The target was a bacterial response regulator.

Target sequence: MAHILVIDDEPLVRELLKALLESAGHQVTVAADGDAGIAEYRRRPADLVLTDLIMPGKEGIETIRELVQGYPGIKIIAISGGGRLDPHGYLGLAHKLGAARTLAKPFERRELLDTVAELLAE

Starting nanobody, numbered sequentially along the chain: EVQLVESGGGLVQTGDSLRLSCAASGSVDNLFLMAWFRQAPGKQRELVARVNNDDSTKYADFAKVRFTISRDTAKQTVYLQMSSLRPEDTAVYYCAVAHGLKAYWGQGTQVTVSS

The predicted pose of the binder on its target:
């Protein structure tokens, strides 16, 4: 249905997100950090980017800023982890920087898939 | 919070089989994905196999033929059946589970395959 780029530094979470999105009929490309994600987007632009905000190296906030600057109209879903300090603060900043949607962990697989479908239909 | 206990590792000879077990406990409702990774000396940790909550599986190329991942949902336990073991399979094998998109890792179990 669409090409989705997933950016997350945790290898098990990348496998999980890939499996969920592929089960919904999407083609999924993965990247382990913000720099790798930006490089992959440049090589093969995706229809939607799903990125975790907390990553070693280039943080998710910086990744969003750079992608939005380079690709106006880019569709980004930002994810922030539960159990950290203030995920709503990070999600609010991600939204200000141009993430079209935000998801706070934990969320249900249906919530993820619905958010993706919603954003792709715009 | 999830706790993981691996078992079944050990020293075996080339050609032997070995079954690894990993029991998950604690907050184990809605585990989405269970997996085995391995790390050989001087190398990075790599996926061996994973199983989703719908029982679909994925294997690394080196594992496709010789290894089988399975799970027992009632016991919240994931298994890795390894056959035709080779010295290059020598590594620490780690159980991993995803719960609420958070990863939990076991402490690892050593598998050593002698020639």
């Amino acid at each position: 249905m669409a090409h989705i780029l997933v950016i997350d530094d945790e290898p098990l979470v990348r496998e999980l997100l890939k499996a969920l999105l592929e089960s919904a009929g999407h083609q999924v490309t993965v990247a382990a950090d913000g720099d790798a994600g930006i490089a992959e987007y440049r090589r093969r632009p995706a229809d939607l980017v799903l990125t975790d905000l907390i990553m070693p190296g280039k943080e998710g906030i910086e990744t969003i800023r750079e992608l939005v600057q380079g690709y106006p109209g880019i569709k980004i879903i930002a994810i922030s982890g539960g159990g950290r300090l203030d995920p709503h603060g990070y999600l609010g900043l991600a939204h200000k920087l141009g993430a079209a949607r935000t998801l706070a962990k934990p969320f249900e697989r249906r919530e993820l898939l619905d958010t993706v479908a919603e954003l792709l239909a715009e | 919070e999830v706790q993981l206990v691996e078992s079944g590792g050990g020293l075996v000879q080339t050609g032997d089989s070995l079954r690894l077990s990993c029991a998950a406990s604690g907050s184990v409702d809605n585990l989405f994905l269970m997996a085995w990774f391995r790390q050989a000396p001087g190398k990075q940790r790599e996926l061996v196999a994973r199983v989703n909550n719908d029982d679909s599986t994925k294997y690394a190329d080196f594992a496709k033929v010789r290894f089988t991942i399975s799970r027992d949902t009632a016991k919240q336990t994931v298994y890795l059946q390894m056959s035709s073991l080779r010295p290059e399979d020598t590594a620490v094998y780690y159980c991993a589970v995803a719960h609420g998109l958070k990863a939990y890792w076991g402490q690892g179990t050593q598998v050593t395959v002698s020639s």

Every structure and binding outcome here was computed, and none was measured.

## Trial 1: Arg50Lys

With Arg50Lys in place, the binder was predicted to engage the target worse than the parent sequence, at this point the starting design. Arg50 in CDR2 had both packed against target Glu15 and formed a salt bridge with it. Lysine kept the positive charge, yet the variant could not be placed reliably on the target. Charge alone was apparently not enough, perhaps because arginine reaches farther and offers a flat group with several hydrogen bond donors.

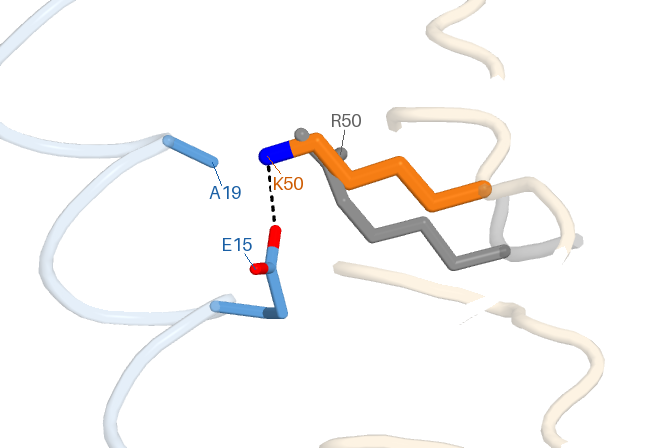
Arg50Lys near target Glu15 and Ala19, with the old side chain in gray, the new one in orange and target residues in blue. Each close-up shows one of several predicted models, with close polar atoms joined by dashes; the text goes by what most predictions agree on, which may be fewer bonds.

## Trial 2: Arg50Glu/Lys58Glu

Given Arg50Glu/Lys58Glu, binding was expected to diminish. Both CDR2 residues had formed salt bridges with target Glu15, and no dependable binding arrangement emerged after the replacements. Repulsion from putting two carboxylates beside a third was a likely cause, though the two effects could not be separated.

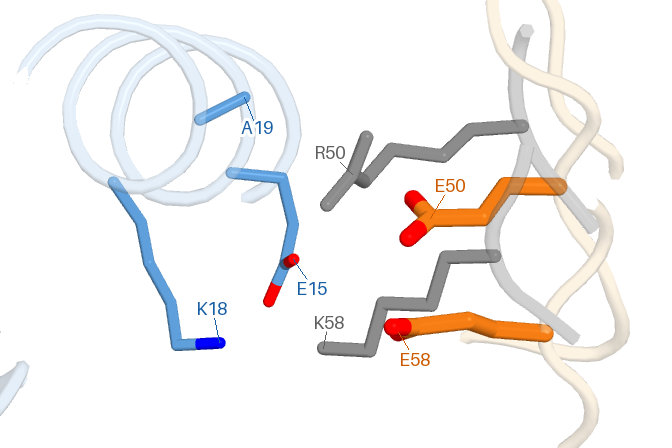
Arg50Glu/Lys58Glu with target Glu15, Lys18 and Ala19.

## Trial 3: Leu101Pro

The Leu101Pro variant was predicted to bind about as well as the parent sequence, which was kept. Leu101 in CDR3 had rested against target Leu16, Leu17, Lys105 and Phe107. The compact proline ring lost the two helix leucines, retained Lys105 and Phe107, and picked up target Pro106. The added loop contact may have offset the shorter reach.

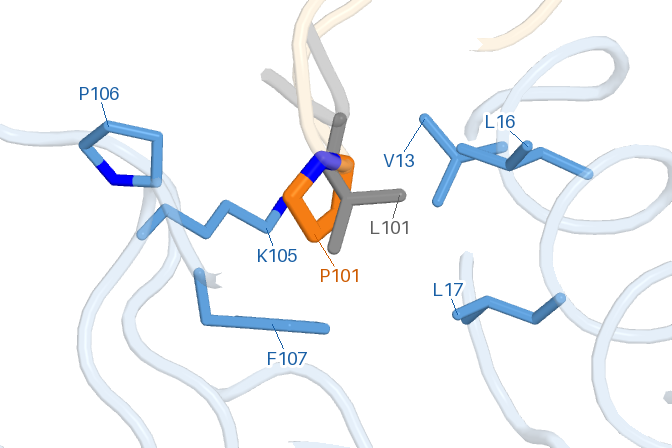
Leu101Pro with target Leu16, Leu17, Lys105, Pro106 and Phe107.

## Trial 4: Lys58Tyr/Ala96Leu

For Lys58Tyr/Ala96Leu, computed affinity fell relative to the parent sequence. Lys58 in CDR2 had paired with target Glu15, while Ala96 in CDR3 had sat against target Leu12. Tyrosine removed a complementary charge and leucine added bulk at an existing contact. Either could have hurt, and the modelled complex was too uncertain to tell.

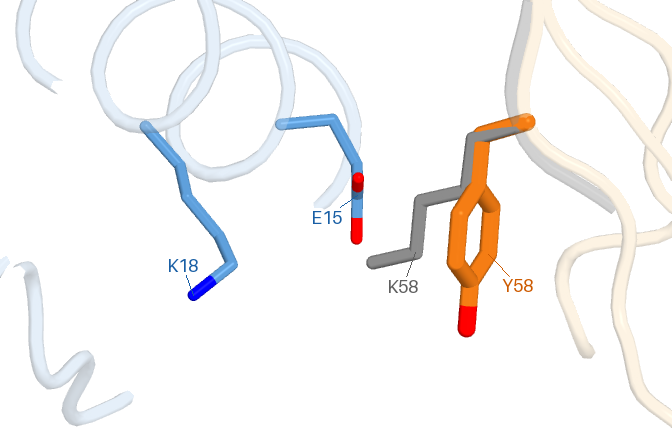
Lys58Tyr overlaid on the parent's pose, with target Glu15 and Lys18.

## Trial 5: Val97Met

With Val97Met, the target was engaged about as well as before in the prediction, and the parent sequence stayed. Valine and methionine at this CDR3 position both only grazed target Leu12. Elsewhere, binder Phe32 gained packing with target Leu20 and binder Trp105 with target Leu12, without a clear benefit.

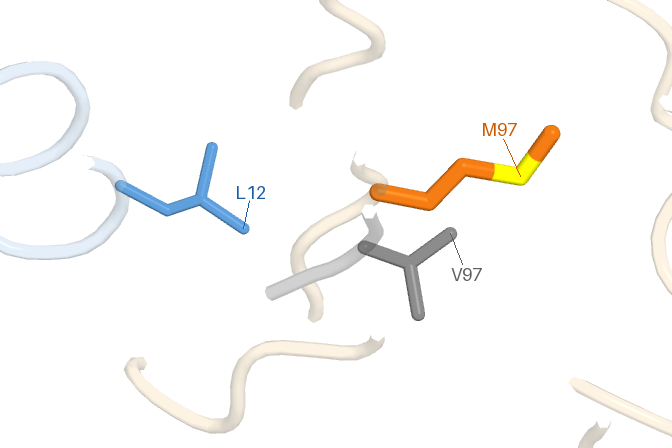
Val97Met with target Leu12.

## Trial 6: Phe32Thr/Arg50Asn/Ala98Pro

Given Phe32Thr/Arg50Asn/Ala98Pro, weaker binding was expected. Phe32 in CDR1 had contacted target Leu16, Arg50 had paired with target Glu15, and Ala98 in CDR3 had touched target Leu12 and Leu16. The variant had no trustworthy placement. It gave up an aromatic ring and a charge while restricting the CDR3 backbone, so no single replacement could be blamed.

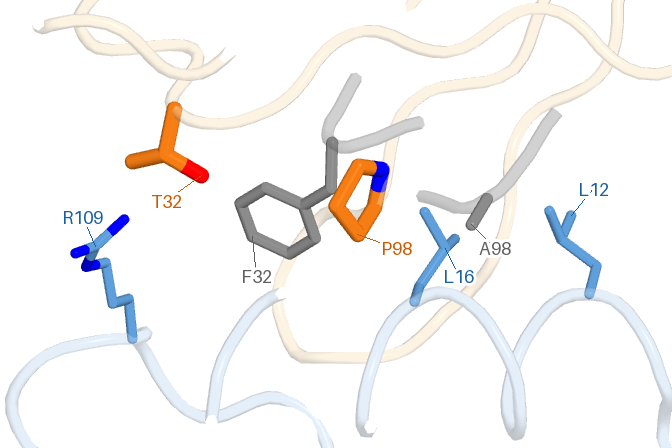
Ala98Pro and Phe32Thr with target Leu12, Leu16 and Arg109.

## Trial 7: Ala96Leu

The Ala96Leu variant was predicted to bind worse. Alanine's methyl group had met target Leu12, and leucine alone was enough to leave the binding orientation unresolved. A larger hydrophobic group helps only where there is room, and here there probably was none. This could also account for trial 4, leaving the effect of Lys58Tyr unknown.

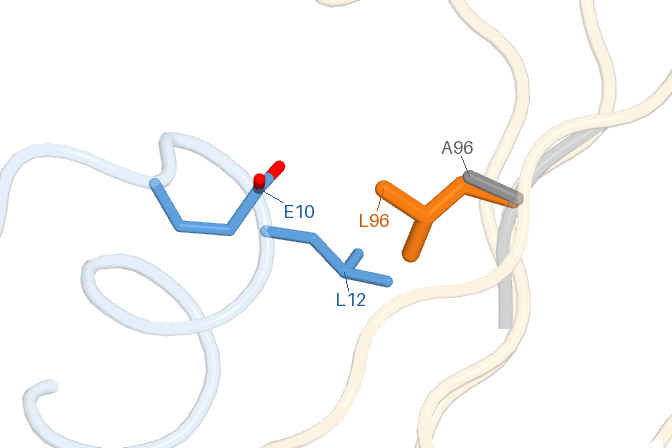
Ala96Leu overlaid on the parent's pose, with target Glu10 and Leu12.

## Trial 8: Ala35Pro

For Ala35Pro, modelled affinity roughly matched the parent sequence. Ala35 in CDR1 had only brushed target Leu12, whereas proline packed against it, as did binder Trp105. A small nonpolar ring seemed to fit without offering an advantage, so the starting design remained the parent sequence.

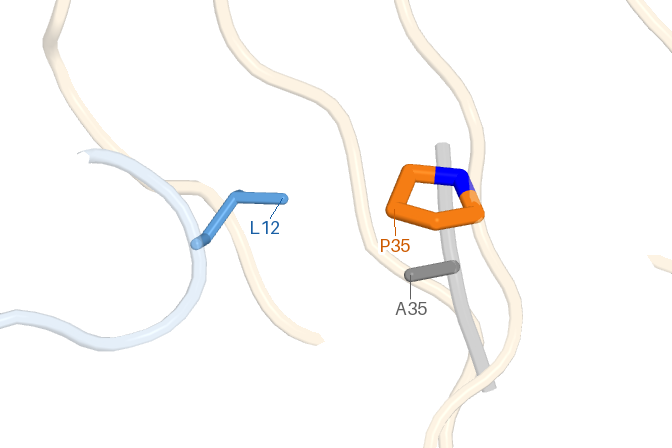
Ala35Pro with target Leu12.

## Trial 9: Ala35Phe/Arg50Asn/Lys58Asn

With Ala35Phe/Arg50Asn/Lys58Asn in place, predicted engagement was worse. Neutral asparagines replaced both salt bridge partners of target Glu15, and a large ring replaced the methyl group near target Leu12. Lost charge pairing and crowding were both plausible, but the new contacts could not be read reliably.

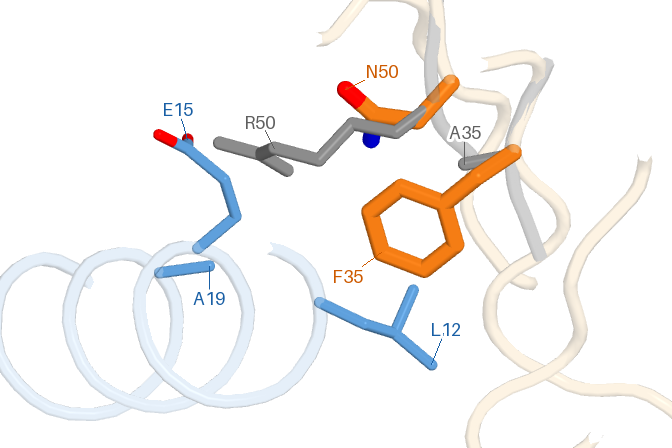
Ala35Phe and Arg50Asn with target Leu12, Glu15 and Ala19.

## Trial 10: Asn53Asp/Lys102Tyr

Given Asn53Asp/Lys102Tyr, binding was expected to improve, and this became the parent sequence. Neither original residue had contacted the target consistently. Asp53 in CDR2 now formed a salt bridge with target Arg109. Tyr102 in CDR3 lay against target Lys105 and Pro106 and hydrogen bonded to the backbone of target Gly82, a combination suited to a ring with a polar tip. Together these gains apparently outweighed binder Arg50's lost packing against target Glu15, although neither replacement was tested alone.

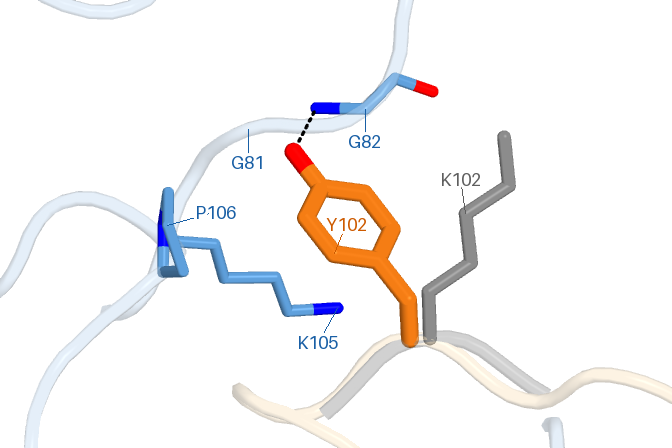
Lys102Tyr with target Gly81, Gly82, Lys105 and Pro106.

## Trial 11: His99Asn

The His99Asn variant was computed to bind about equally well, so the parent sequence was unchanged. Neither side chain at this CDR3 position held a lasting contact with the target. Binder Arg50 gained packing with target Ala19 while binder Ala103 lost it with target Glu10, possibly an even exchange.

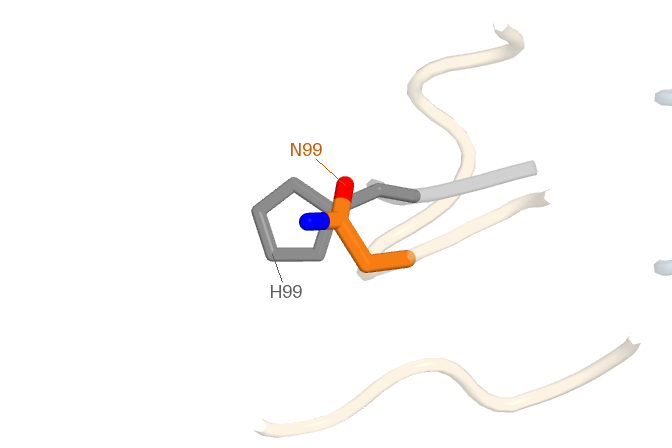
His99Asn, with no target residue close enough to be drawn.

## Trial 12: Asn52Leu

For Asn52Leu, predicted affinity increased, and the replacement was carried forward. Asn52 in CDR2 had scarcely reached target Ala19, but leucine packed against it. An alanine methyl offers an amide no hydrogen bond, so a nonpolar partner probably suited it better. Binder Phe32 also gained contact with target Leu20 and Arg109, while binder Leu101 lost its packing with target Lys105.

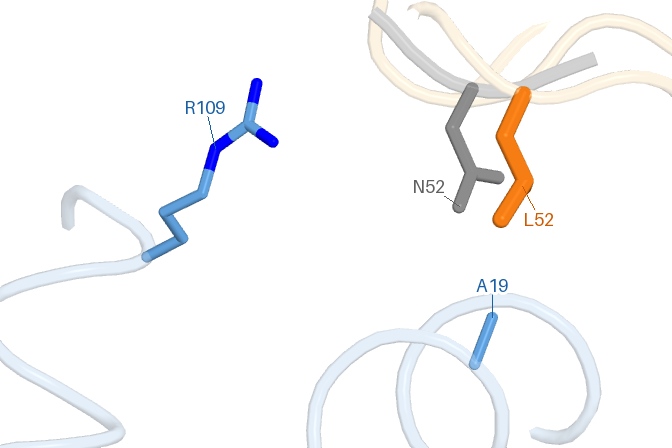
Asn52Leu with target Ala19 and Arg109.

## Trial 13: Asn30Gln/Ala35Tyr/Leu101Ile

With Asn30Gln/Ala35Tyr/Leu101Ile, the binder was predicted to engage the target far worse. In CDR1, Asn30 had lightly touched target Arg109 and Ala35 had skimmed target Leu12. Binder Leu101 had packed against target Leu16, Leu17 and Phe107. No convincing complex emerged for the variant. Crowding by tyrosine would fit trial 9, which also put an aromatic ring at position 35, but the longer glutamine or isoleucine's branching near the backbone could have contributed.

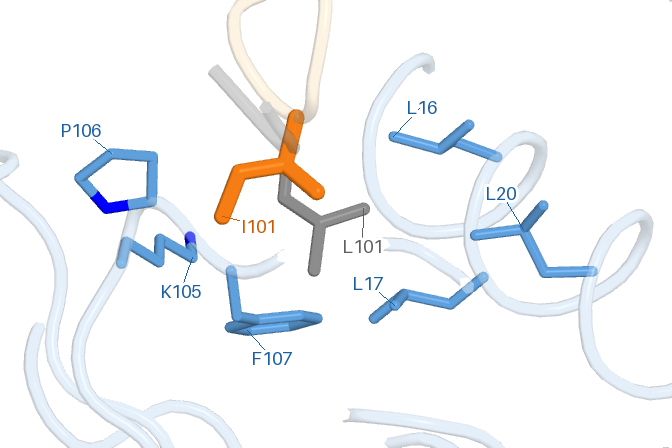
Leu101Ile with target Leu16, Leu17, Leu20 and Phe107.

## Trial 14: Asp53Thr/Val97Phe

Given Asp53Thr/Val97Phe, diminished binding was expected. Neutral threonine lost the salt bridge to target Arg109, and phenylalanine lost even valine's marginal contact with target Leu12. Neither found a steady new partner. The missing salt bridge was the simpler explanation, but an effect of the bulky ring on CDR3 could not be excluded.

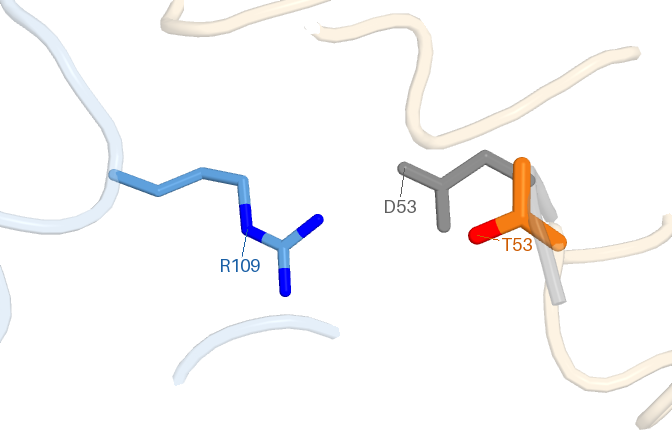
Asp53Thr with target Arg109.

## Trial 15: Leu33Gly/Gly100Leu/Leu101Ser

The Leu33Gly/Gly100Leu/Leu101Ser variant was predicted to bind better and became the parent sequence. Gly100 in CDR3 had hardly touched target Pro106 and Phe107, whereas Leu100 packed against target Leu16, Leu20, Phe107 and Arg109, taking over much of Leu101's hydrophobic role. Ser101 lay against target Lys105 and Pro106, hydrogen bonding through its own backbone to Lys105 and also bonding to the backbone of target Phe107.

In CDR1, Gly33 kept only faint contact with target Leu12 and Leu16, where leucine had packed against both and Glu15. Target Glu15 gained a salt bridge from binder Arg50 and packing from Lys58, and binder Ala35 settled against target Leu12. Binder Leu52, Ala96 and Ala98 lost packing with target Ala19, Leu12 and Leu16, respectively. Shifting the CDR3 leucine may have let the loop combine hydrophobic burial with hydrogen bonding, but the gain belonged to the three replacements together.

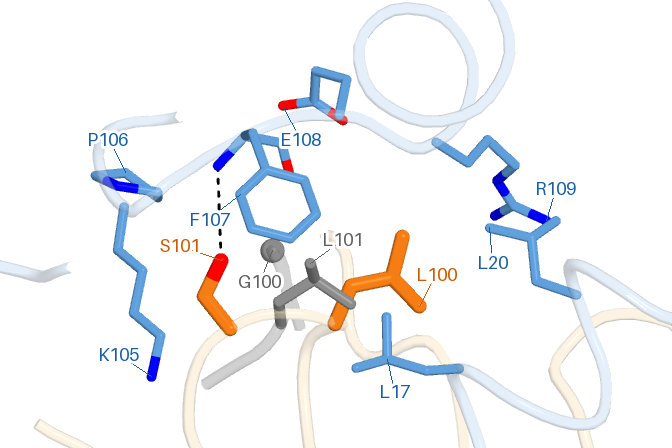
Leu101Ser and Gly100Leu with target Leu20, Lys105, Pro106, Phe107 and Arg109.

## Trial 16: Ala98Gly

For Ala98Gly, computed affinity rose relative to the parent sequence, and the replacement was kept. Alanine had packed against target Leu12, while glycine only grazed Leu12 and Leu16. Target Leu12 gained packing from binder Ala103 and lost it from Ala35. These contacts did not explain the improvement, although glycine's backbone freedom may have helped CDR3 settle.

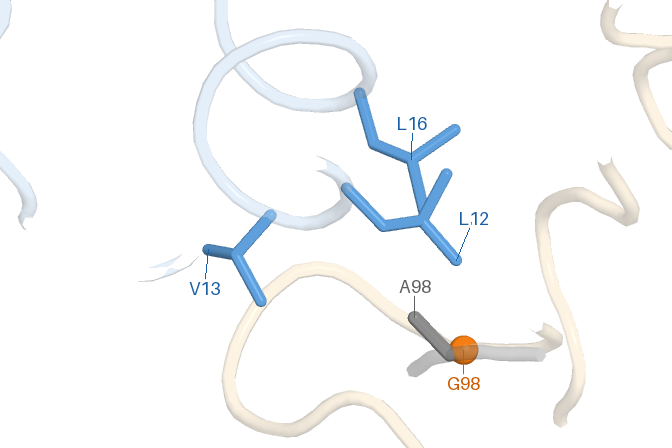
Ala98Gly with target Leu12, Val13 and Leu16.

## Trial 17: His99Asn

With His99Asn in the current background, predicted engagement was better, and the variant became the parent sequence. Histidine had lightly touched target Val13, Leu16 and Pro106, and asparagine brushed only the first two. Binder framework residue Leu47 gained packing against target Glu15. The same replacement had been neutral in trial 11, so the remodelled CDR3 may have favored a smaller neighbor, though the direct contacts offered no clear reason.

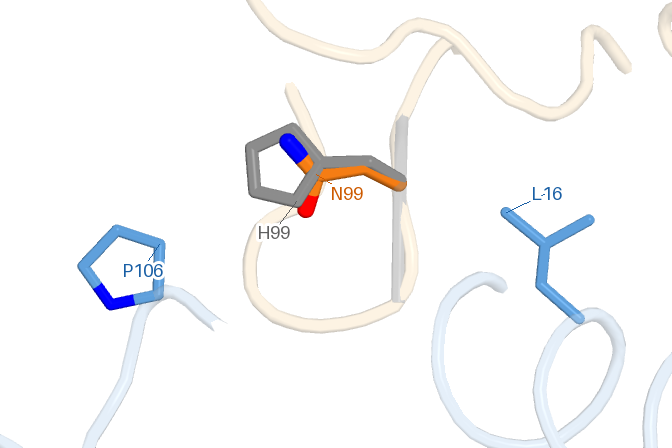
His99Asn with target Leu16 and Pro106.

## Trial 18: Phe32Ile/Gly33Tyr

Given Phe32Ile/Gly33Tyr, binding was expected to be greatly diminished. Phe32 in CDR1 had spanned target Leu16, Leu20 and Arg109, but isoleucine reached only Leu16. Tyr33 added packing against target Leu12 and Leu16, yet binder Arg50 lost both its packing and its salt bridge with target Glu15, and binder Leu52 lost contact with target Ala19. Tyrosine may have wedged CDR2 away from the helix, but its effect could not be separated from losing the phenylalanine ring.

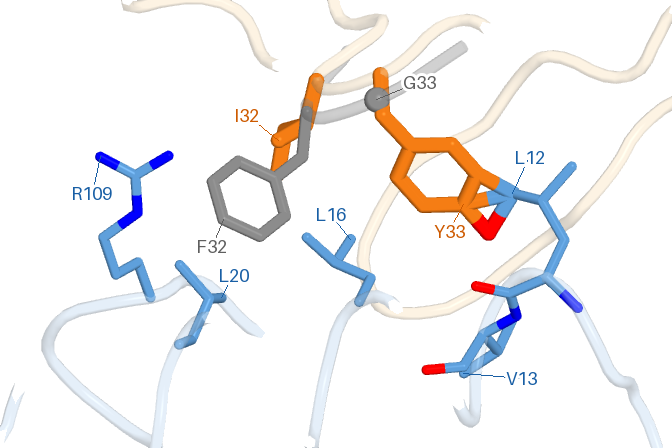
Phe32Ile/Gly33Tyr with target Leu12, Val13, Leu16, Leu20 and Arg109.

## What the predictions favored

The best design came from trial 17 and was predicted to bind far better than the start, with a confidently modelled interface. It carried Leu33Gly/Asn52Leu/Asn53Asp/Ala98Gly/His99Asn/Gly100Leu/Leu101Ser/Lys102Tyr.

Final sequence: EVQLVESGGGLVQTGDSLRLSCAASGSVDNLFGMAWFRQAPGKQRELVARVLDDDSTKYADFAKVRFTISRDTAKQTVYLQMSSLRPEDTAVYYCAVGNLSYAYWGQGTQVTVSS

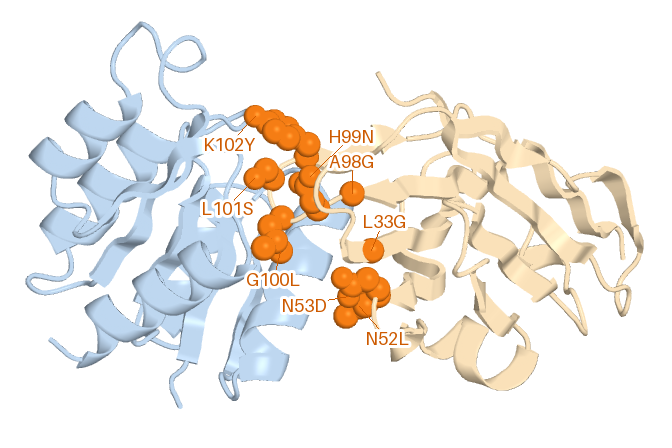
The final complex, with the target in pale blue, the binder in pale orange and side chains that differ from the start as orange spheres.

The predictions favored nonpolar cover for the target's leucine-rich helix. Binder Phe32 and Leu100 shared target Leu16 and Leu20, Leu100 also reached target Leu17 and Phe107, and binder Leu52 met target Ala19. Binder Phe37 and Ala103 covered target Leu12.

Around that patch, they favored complementary charges: binder Arg50 and Lys58 for target Glu15, and binder Asp53 for target Arg109. A small polar Ser101 and an aromatic Tyr102 on the binder suited the stretch around target Lys105, while binder Asn30 and Trp105 hydrogen bonded to target Glu108 and Glu10, respectively.

The clearest replacements to avoid were Arg50Lys and Ala96Leu, each unfavorable alone. Combined replacements also argued, less firmly, against removing or reversing the CDR2 charges, losing the Phe32 ring, or placing aromatic side chains at positions 33 and 35. Near target Leu12, the predictions favored keeping binder positions 33, 35, 96 and 98 small.